Shaping a minibinder for a PqqD family chaperone

The starting design is a 91-residue minibinder that lays its first strand alongside a strand of its target, the HPr-rel-A system PqqD family peptide chaperone from Massilia.

Target sequence: MEAGDTWYLRPGQHLQYHGWDDEYLVYNDLSGDTHLLGAPAIEILLALKPASATRQALMALLKAEFDIDDVELEEETDALLEQMKRLYLVDTIAC

Starting design: SKVKTLSSIGGSNNAKEAIKAFARILERALKEGALNMPEEDLERAIEFLKALEESPLDEEEIEKIAKKYGFELIDADEEDGTLTIRLRPLN

Predicted starting complex, target first:
């Protein structure tokens, strides 16, 4: 993954967010897609809601909010973003 | 009818535990009226997930259960801590 990649919410979604006891439900009421997500995925969605963000900005967000080992941060961030991309929640533009 | 995706990221390394968590949180959403999903559709999804809790999780069995609850199974996948089940409502 390139350090300059820009990530954004996929267009054409209308997402409802609900959390109970650290479990988060994201429902797309246009598609009917329903996602059970953990806190890191929710933080990414919330960060991307107002504007796109670089991969490095998202890494910094996750480091600031969660106890992720610096050695593992890049790999865990990339894995989460790819999972979310496969679910059509986010997408990327390579720079 | 559109394909609908049920998915779970992280949390559990076990598909059964992910399914149990999903069913539990959808039941809570139903009780609280929290989603803009028709109650009938939400109830059907909950019953489908509860049936999966009690069955082998191979594709053939998931397909059988999906049909019972009015869905065609398009795909079921578990990869890198992500569970995905794609369903098409039967007319």
């Amino acid at each position: 993954m390139e350090a300059g990649d820009t990530w954004y919410l996929r267009p054409g979604q209308h997402l409802q967010y609900h959390g109970w006891d650290d479990e988060y439900l994201v429902y797309n009421d246009l598609s009917g897609d329903t996602h059970l997500l953990g806190a890191p995925a929710i933080e990414i969605l919330l960060a991307l809601k107002p504007a796109s963000a670089t991969r490095q900005a998202l890494m910094a967000l996750l480091k600031a909010e969660f106890d992720i080992d610096d050695v593992e941060l890049e790999e865990e961030t990339d894995a989460l973003l790819e999972q979310m991309k496969r679910l059509y929640l986010v997408d990327t533009i390579a720079c | 009818s559109k394909v609908k995706t049920l998915s779970s990221i992280g949390g559990s390394n076990n598909a059964k535990e992910a399914i149990k968590a999903f069913a539990r949180i959808l039941e809570r959403a139903l009780k609280e009226g929290a989603l803009n999903m028709p109650e009938e559709d939400l109830e059907r999804a909950i019953e489908f997930l509860k049936a999966l809790e009690e069955s082998p999780l191979d594709e053939e069995e998931i397909e059988k259960i999906a049909k019972k609850y009015g869905f065609e199974l398009i795909d079921a996948d578990e990869e890198d801590g992500t569970l995905t089940i794609r369903l098409r409502p039967l007319n």

Binder residues T5, S7 and I9 pair with the backbone of target T34 and L36, and I9 also reaches target L37, Q83, M84 and L87. The binder's first helix and the following loop cover the target's sheet around H18, W20, L25 and Y27. All structures here are computed rather than measured, and every change in binding reflects how a structure prediction model scores that variant's interface.

Round 1 changes V to E at position 3, and the variant is inferior by the score. Either side chain at this binder loop position only grazes target S31 and D33. A new negative charge near D33 may be unfavorable, but the contacts show no clear cause.

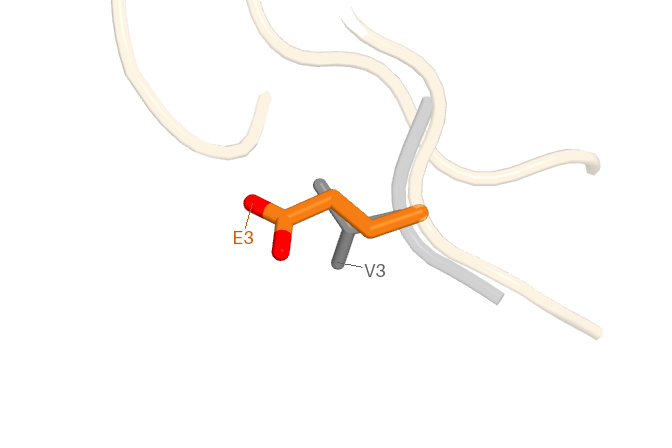
V to E at position 3, with no target residue near enough to draw; close-ups show the old side chain in gray, the new in orange and target residues in blue. Here and below, any dashes link polar atoms that lie close in one sampled model; the text goes by what most predictions agree on, which may be fewer bonds.

Round 2 changes K to R at position 2, which leaves the score about level. The lysine in this loop brushes target L30 and S31, whereas arginine donates a hydrogen bond to the L30 backbone. Such a peripheral bond probably adds little, and the starting design remains the current lead.

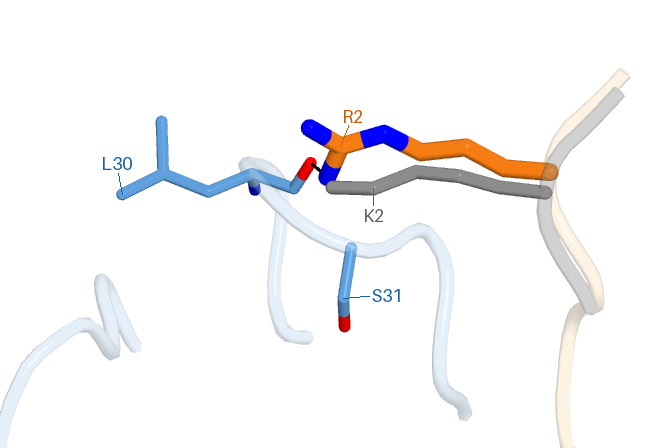
K to R at position 2, beside target L30 and S31.

Round 3 combines T to H at position 5, R to V at position 28 and L to Q at position 35. The result is far inferior, and the model cannot place the binder with confidence. In the current lead, T5 pairs with target T34 and rests on D33, helical R28 lies on target W20 and forms a salt bridge with D21, and the loop's L35 covers target H18, L25 and Y27. Three parts of the interface change together, so no single mutation can be blamed.

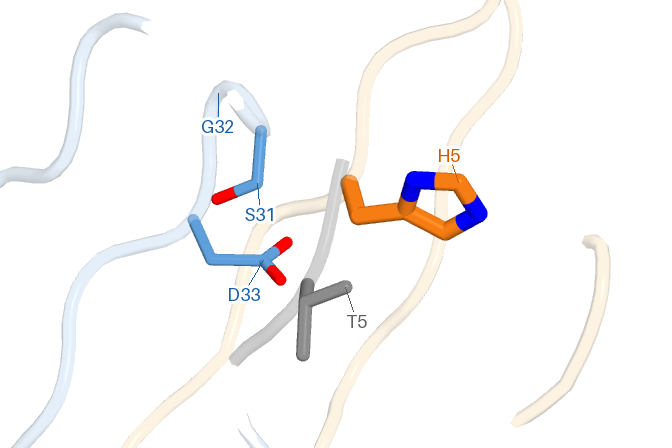
T to H at position 5, near target S31, G32 and D33.

Round 4 changes F to L at position 22 and proves superior by the score. From the first helix, phenylalanine contacts target T34 and L36, while leucine contacts only L36. However, binder L6 now meets target T34, and binder S8 meets L36. The smaller hydrophobic side chain may let the binder's strand settle closer. This variant becomes the current lead.

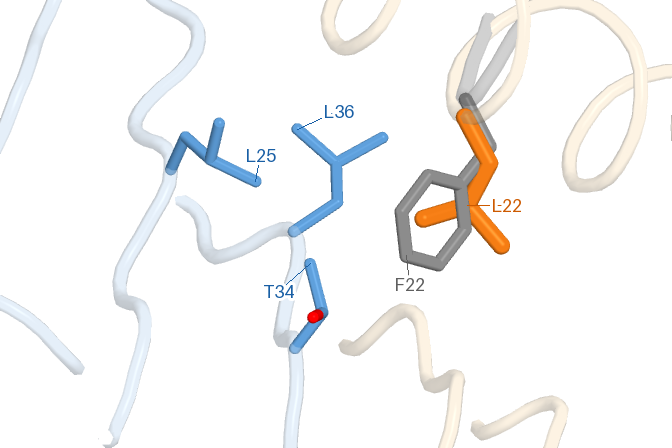
F to L at position 22, with target L25, T34 and L36.

Round 5 pairs K to F at position 4 with N to D at position 36, and the score is essentially unchanged. Binder strand position 4 rests on target G32 either way. In the loop, binder N36 hydrogen bonds to target Q16 and D29, whereas aspartate loses those bonds and brings a like charge near D29. The expected penalty is either small or offset by the other mutation. Neither is kept.

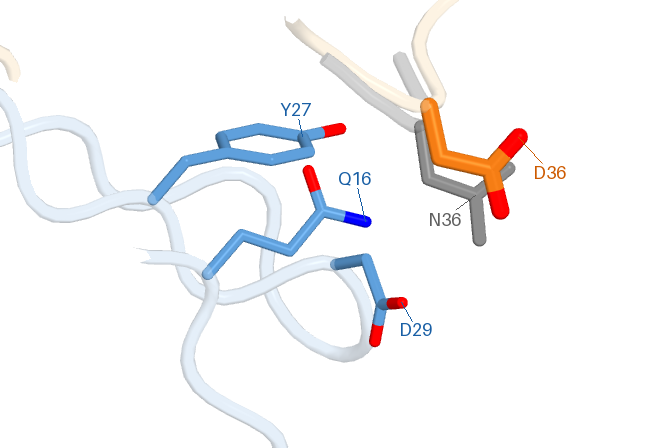
N to D at position 36, with target Q16, Y27 and D29.

Round 6 makes S to V at position 8 and N to T at position 36, giving a superior variant. Like serine, V8 touches target L36, but its branched hydrophobic side chain suits both a strand and a leucine neighbor. Binder T36 retains the bonds to target Q16 and D29, and adds packing and another hydrogen bond with Q16. Binder L6 loses its contact with target T34. Either mutation could account for the gain, and both enter the current lead.

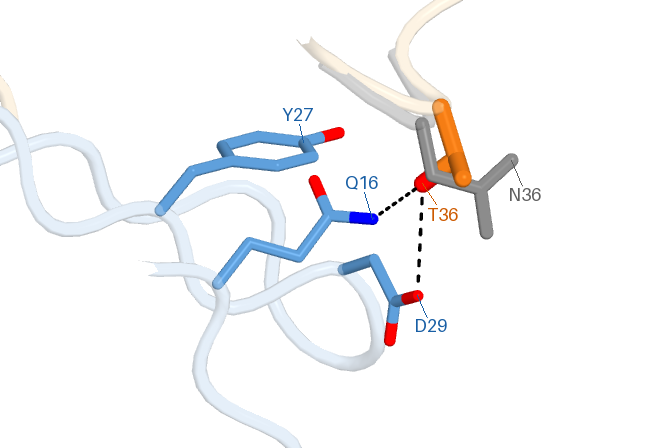
N to T at position 36, with target Q16, Y27 and D29.

In round 7, E to A at position 32 scores about the same as the current lead. This helical glutamate lies against target W20 and hydrogen bonds to it, while alanine scarcely reaches the ring. Binder A34 also loses W20, and binder T36 loses one bond to target Q16. These contacts appear dispensable here, though E32 stays.

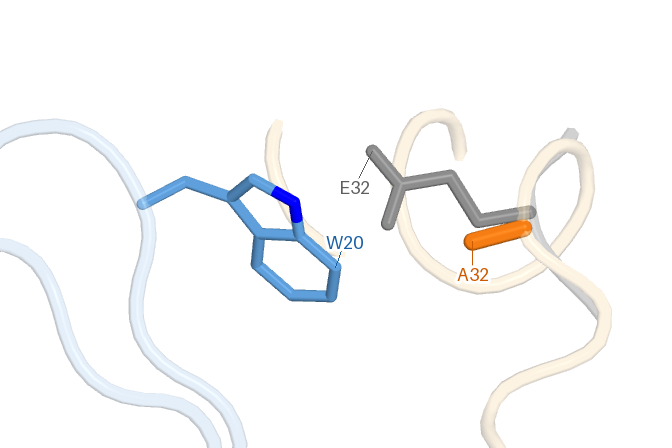
E to A at position 32, beside target W20.

Round 8 changes A to S at position 34, and by the score it is inferior. The loop alanine packs against target H18 and W20, and its backbone bonds to H18. Serine keeps the H18 contacts but loses W20, and a bond that binder K2 makes to the target L30 backbone in the current lead also disappears. A hydroxyl may suit this aromatic spot less well than a plain methyl group. Losing W20 is unlikely to be the whole reason, since round 7 tolerates that loss.

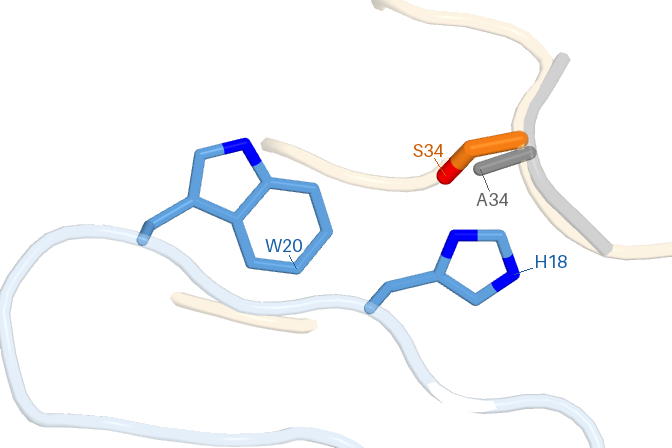
A to S at position 34, with target H18 and W20.

Round 9 brings L to I at position 6, I to A at position 9 and A to E at position 21, which together are far inferior. Binder position 6 still only skims target T34. A9 preserves the backbone pairing with target L36 but gives up the isoleucine's contacts with L37, Q83, M84 and L87. Helical E21 touches target L36 while placing a negative charge near target E23. Binder I25 loses target E23, Y24 and L36, although binder L35 gains Q16. The emptied pocket and the repulsion are both plausible causes.

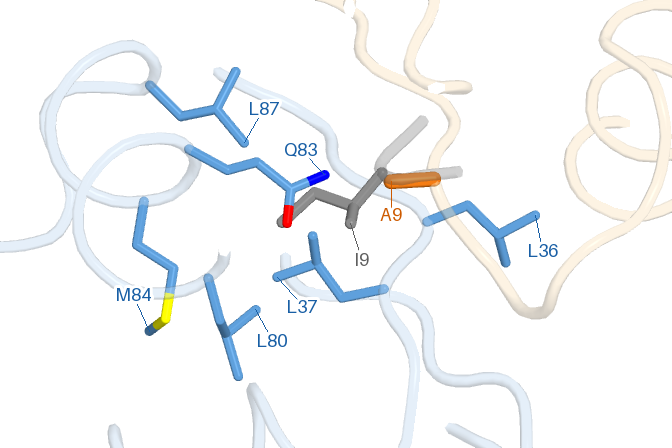
I to A at position 9, with target L36, L37, L80, Q83, M84 and L87.

Round 10 joins K to P at position 4 with M to I at position 37, and the outcome is again much inferior. Proline largely withdraws from target G32, while the loop isoleucine rests on target Y27 as methionine does. Binder T5 gains a hydrogen bond to target D33, and binder T36 loses its bond to D29. Proline lacks an amide hydrogen and may distort the strand, but its effect is not isolated.

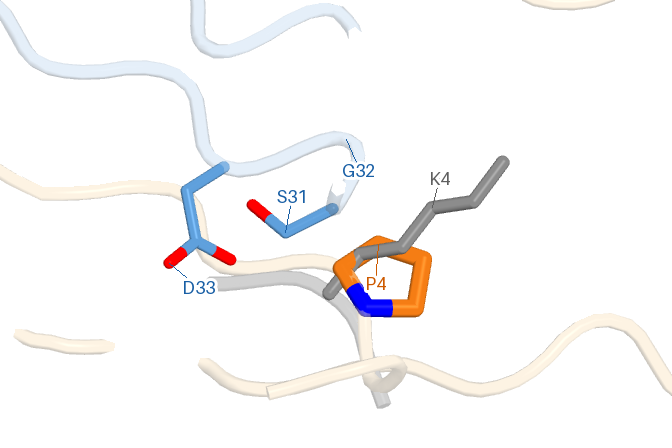
K to P at position 4, near target S31, G32 and D33.

Round 11 tests A to D at position 29 with D to L at position 80. The variant is greatly inferior by the score and has no reliable modelled placement. In the current lead, helical A29 sits just off target W20 and L25, where a charge would probably be poorly accommodated. The binder's loop residue D80 makes a backbone bond to target Q83 and a salt bridge with target R86, which leucine cannot supply. Either mutation could be responsible.

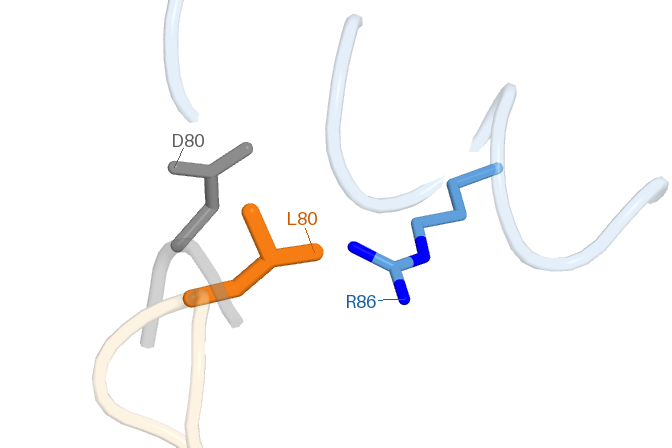
D to L at position 80, beside target R86.

Round 12 changes I to Q at position 9 and R to K at binder position 86, with no appreciable change in score. Glutamine keeps the pairing with target L36 and the contact with L37, and trades packing on the target helix for hydrogen bonds to Q83 and the G38 backbone. These bonds may compensate for the lost hydrophobic contact. Binder strand position 86 goes from grazing target R86 to having no stable partner, and binder I25 loses target Y24. The current lead stands.

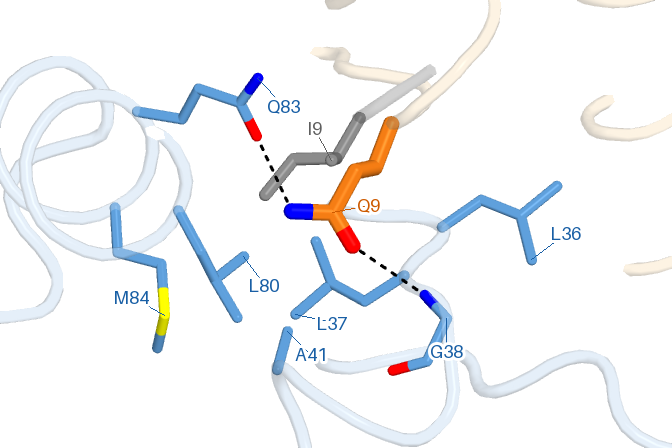
I to Q at position 9, with target L36, L37, G38, Q83 and their neighbors.

In round 13, E to I at position 79 is neither superior nor inferior. The glutamate, in the binder's second strand, has no lasting target contact, whereas isoleucine leans on target R86. Covering a flexible charged side chain seems to offer little, and the mutation is not retained.

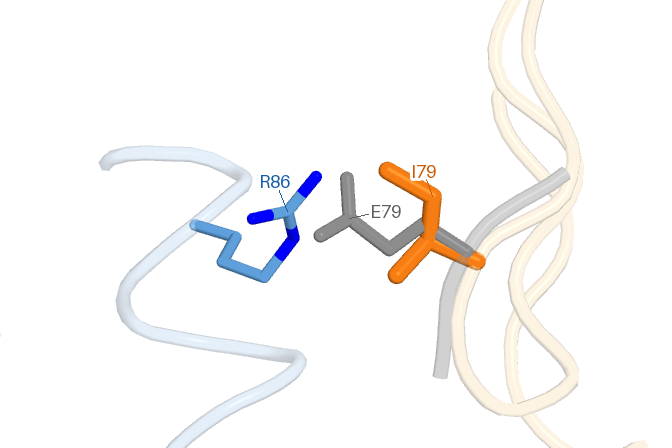
E to I at position 79, beside target R86.

Round 14 combines L to F at position 6, R to P at position 24 and A to G at position 34, and scores as far inferior. Binder F6 gains packing on target T34. However, P24 removes a salt bridge to target E23 and puts proline into a helix, while G34 loses the hold on target H18 and W20. Binder K4 and I25 lose target G32 and Y24 respectively, although binder T5 gains a bond to D33. Helix disruption and a looser loop may both contribute.

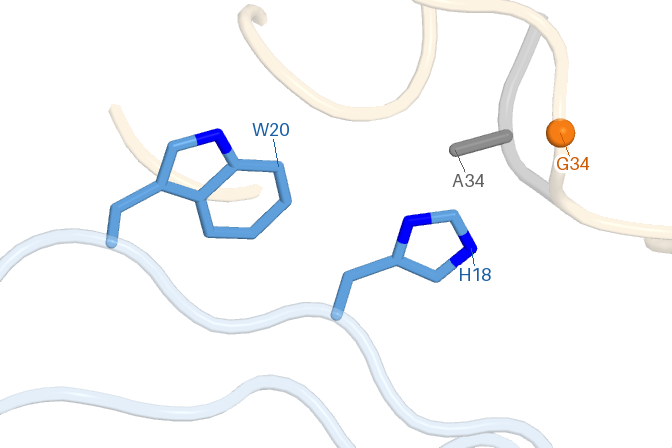
A to G at position 34, with target H18 and W20.

Round 15 makes L to M at position 26, T to D at position 36 and L to F at position 42. By the score, this combination is superior. In the first helix, M26 keeps target L25 and extends to T34. In the second, F42 reaches target L25 and Y27, where leucine has no consistent contact. Binder D36 retains only the backbone bond to target Q16.

Nearby, binder A29 gains target W20, and binder L35 gains Q16 and Y17. Binder L22 loses target L36, and the bonds from binder K2 to target L30 and from A34 to H18 disappear. Fuller hydrophobic coverage of the sheet is a likely explanation, though no mutation is tested alone. All three pass into the current lead.

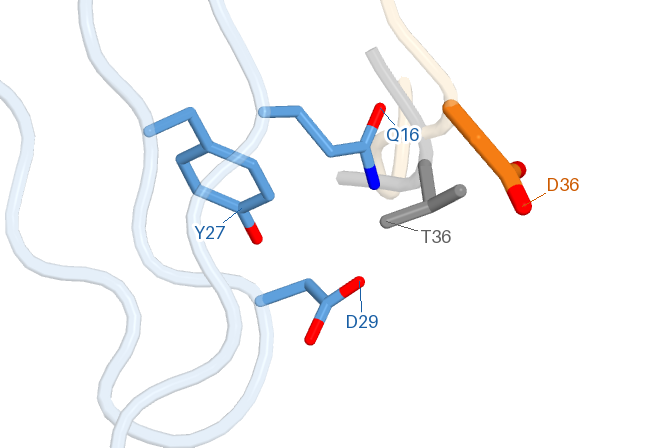
T to D at position 36, with target Q16, Y27 and D29.

Round 16 changes I to V at position 9, and the score holds about steady. Valine maintains the pairing with target L36 and packs on L37 and Q83, but no longer reaches M84 or L87. Binder K2 regains its bond to target L30. As with glutamine, keeping contact with L37 and Q83 may be enough. The current lead keeps I9.

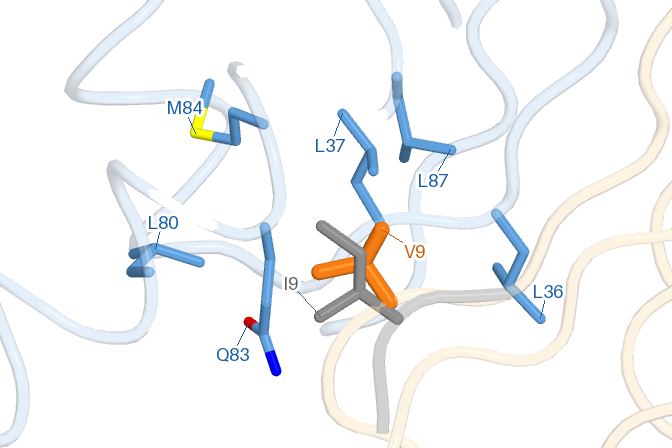
I to V at position 9, with target L36, L37, L80, Q83, M84 and L87.

Round 17 introduces S to V at position 7, G to Y at position 81 and T to W at position 84, yielding a far inferior variant. Binder S7 pairs with target T34 and L36, hydrogen bonds to H35 and touches L87. Valine merely packs on H35 and pairs only with T34. Loop position 81 still just brushes target Q83, while W84, in the third strand, shifts from grazing target L87 to lying on target R86. Binder T5 loses its backbone bond to target D33, and F42 loses target L25. The strand pairing appears weakened, whether by the lost hydroxyl or by the added bulk.

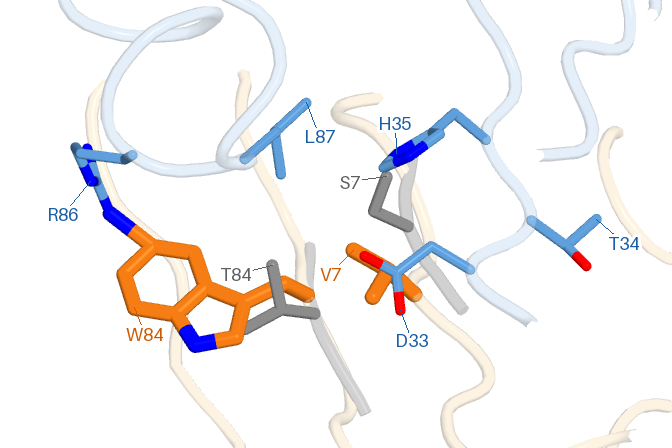
S to V at position 7 and T to W at position 84, with target D33, T34, H35, R86 and L87.

The best design overall comes from round 15. It carries V8, L22, M26, D36 and F42, has a confidently predicted interface, and is far superior to the starting design by the score.

Final design: SKVKTLSVIGGSNNAKEAIKALARIMERALKEGALDMPEEDFERAIEFLKALEESPLDEEEIEKIAKKYGFELIDADEEDGTLTIRLRPLN

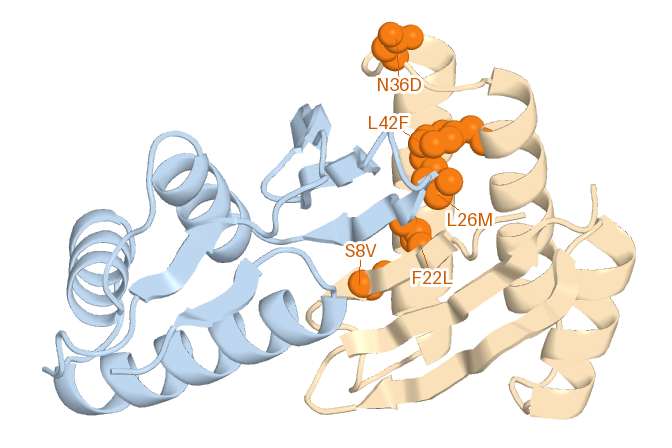
The final complex, with the target in pale blue, the binder in pale orange and side chains that differ from the start as orange spheres.

For this target, the predictions favor a binder strand paired with target T34 and L36 through positions 5, 7 and 9. The best design uses threonine at 5, a small hydrogen bond partner for target H35 at 7, and valine at 8 against target L36. Position 9 appears to need enough length to reach target L37 and Q83, which isoleucine, valine and glutamine all provide.

Over the target's W20, L25 and Y27, the predictions favor hydrophobic cover from binder I25, M26, L35, M37 and F42, with small alanines at 29 and 34 and leucine in preference to phenylalanine at 22. Binder D80 supplies a charge complementary to target R86. Position 36 accepts several small polar residues, while extra contacts from positions 2 and 79 bring no predicted benefit.

The clearest mutations to avoid are glutamate at binder position 3 and serine at 34, each inferior on its own. Evidence from combinations also argues, less directly, against proline in the first strand or helix, acidic residues at 21 or 29, alanine at 9, glycine at 34, and replacing S7, L35 or D80 with side chains of opposite polarity.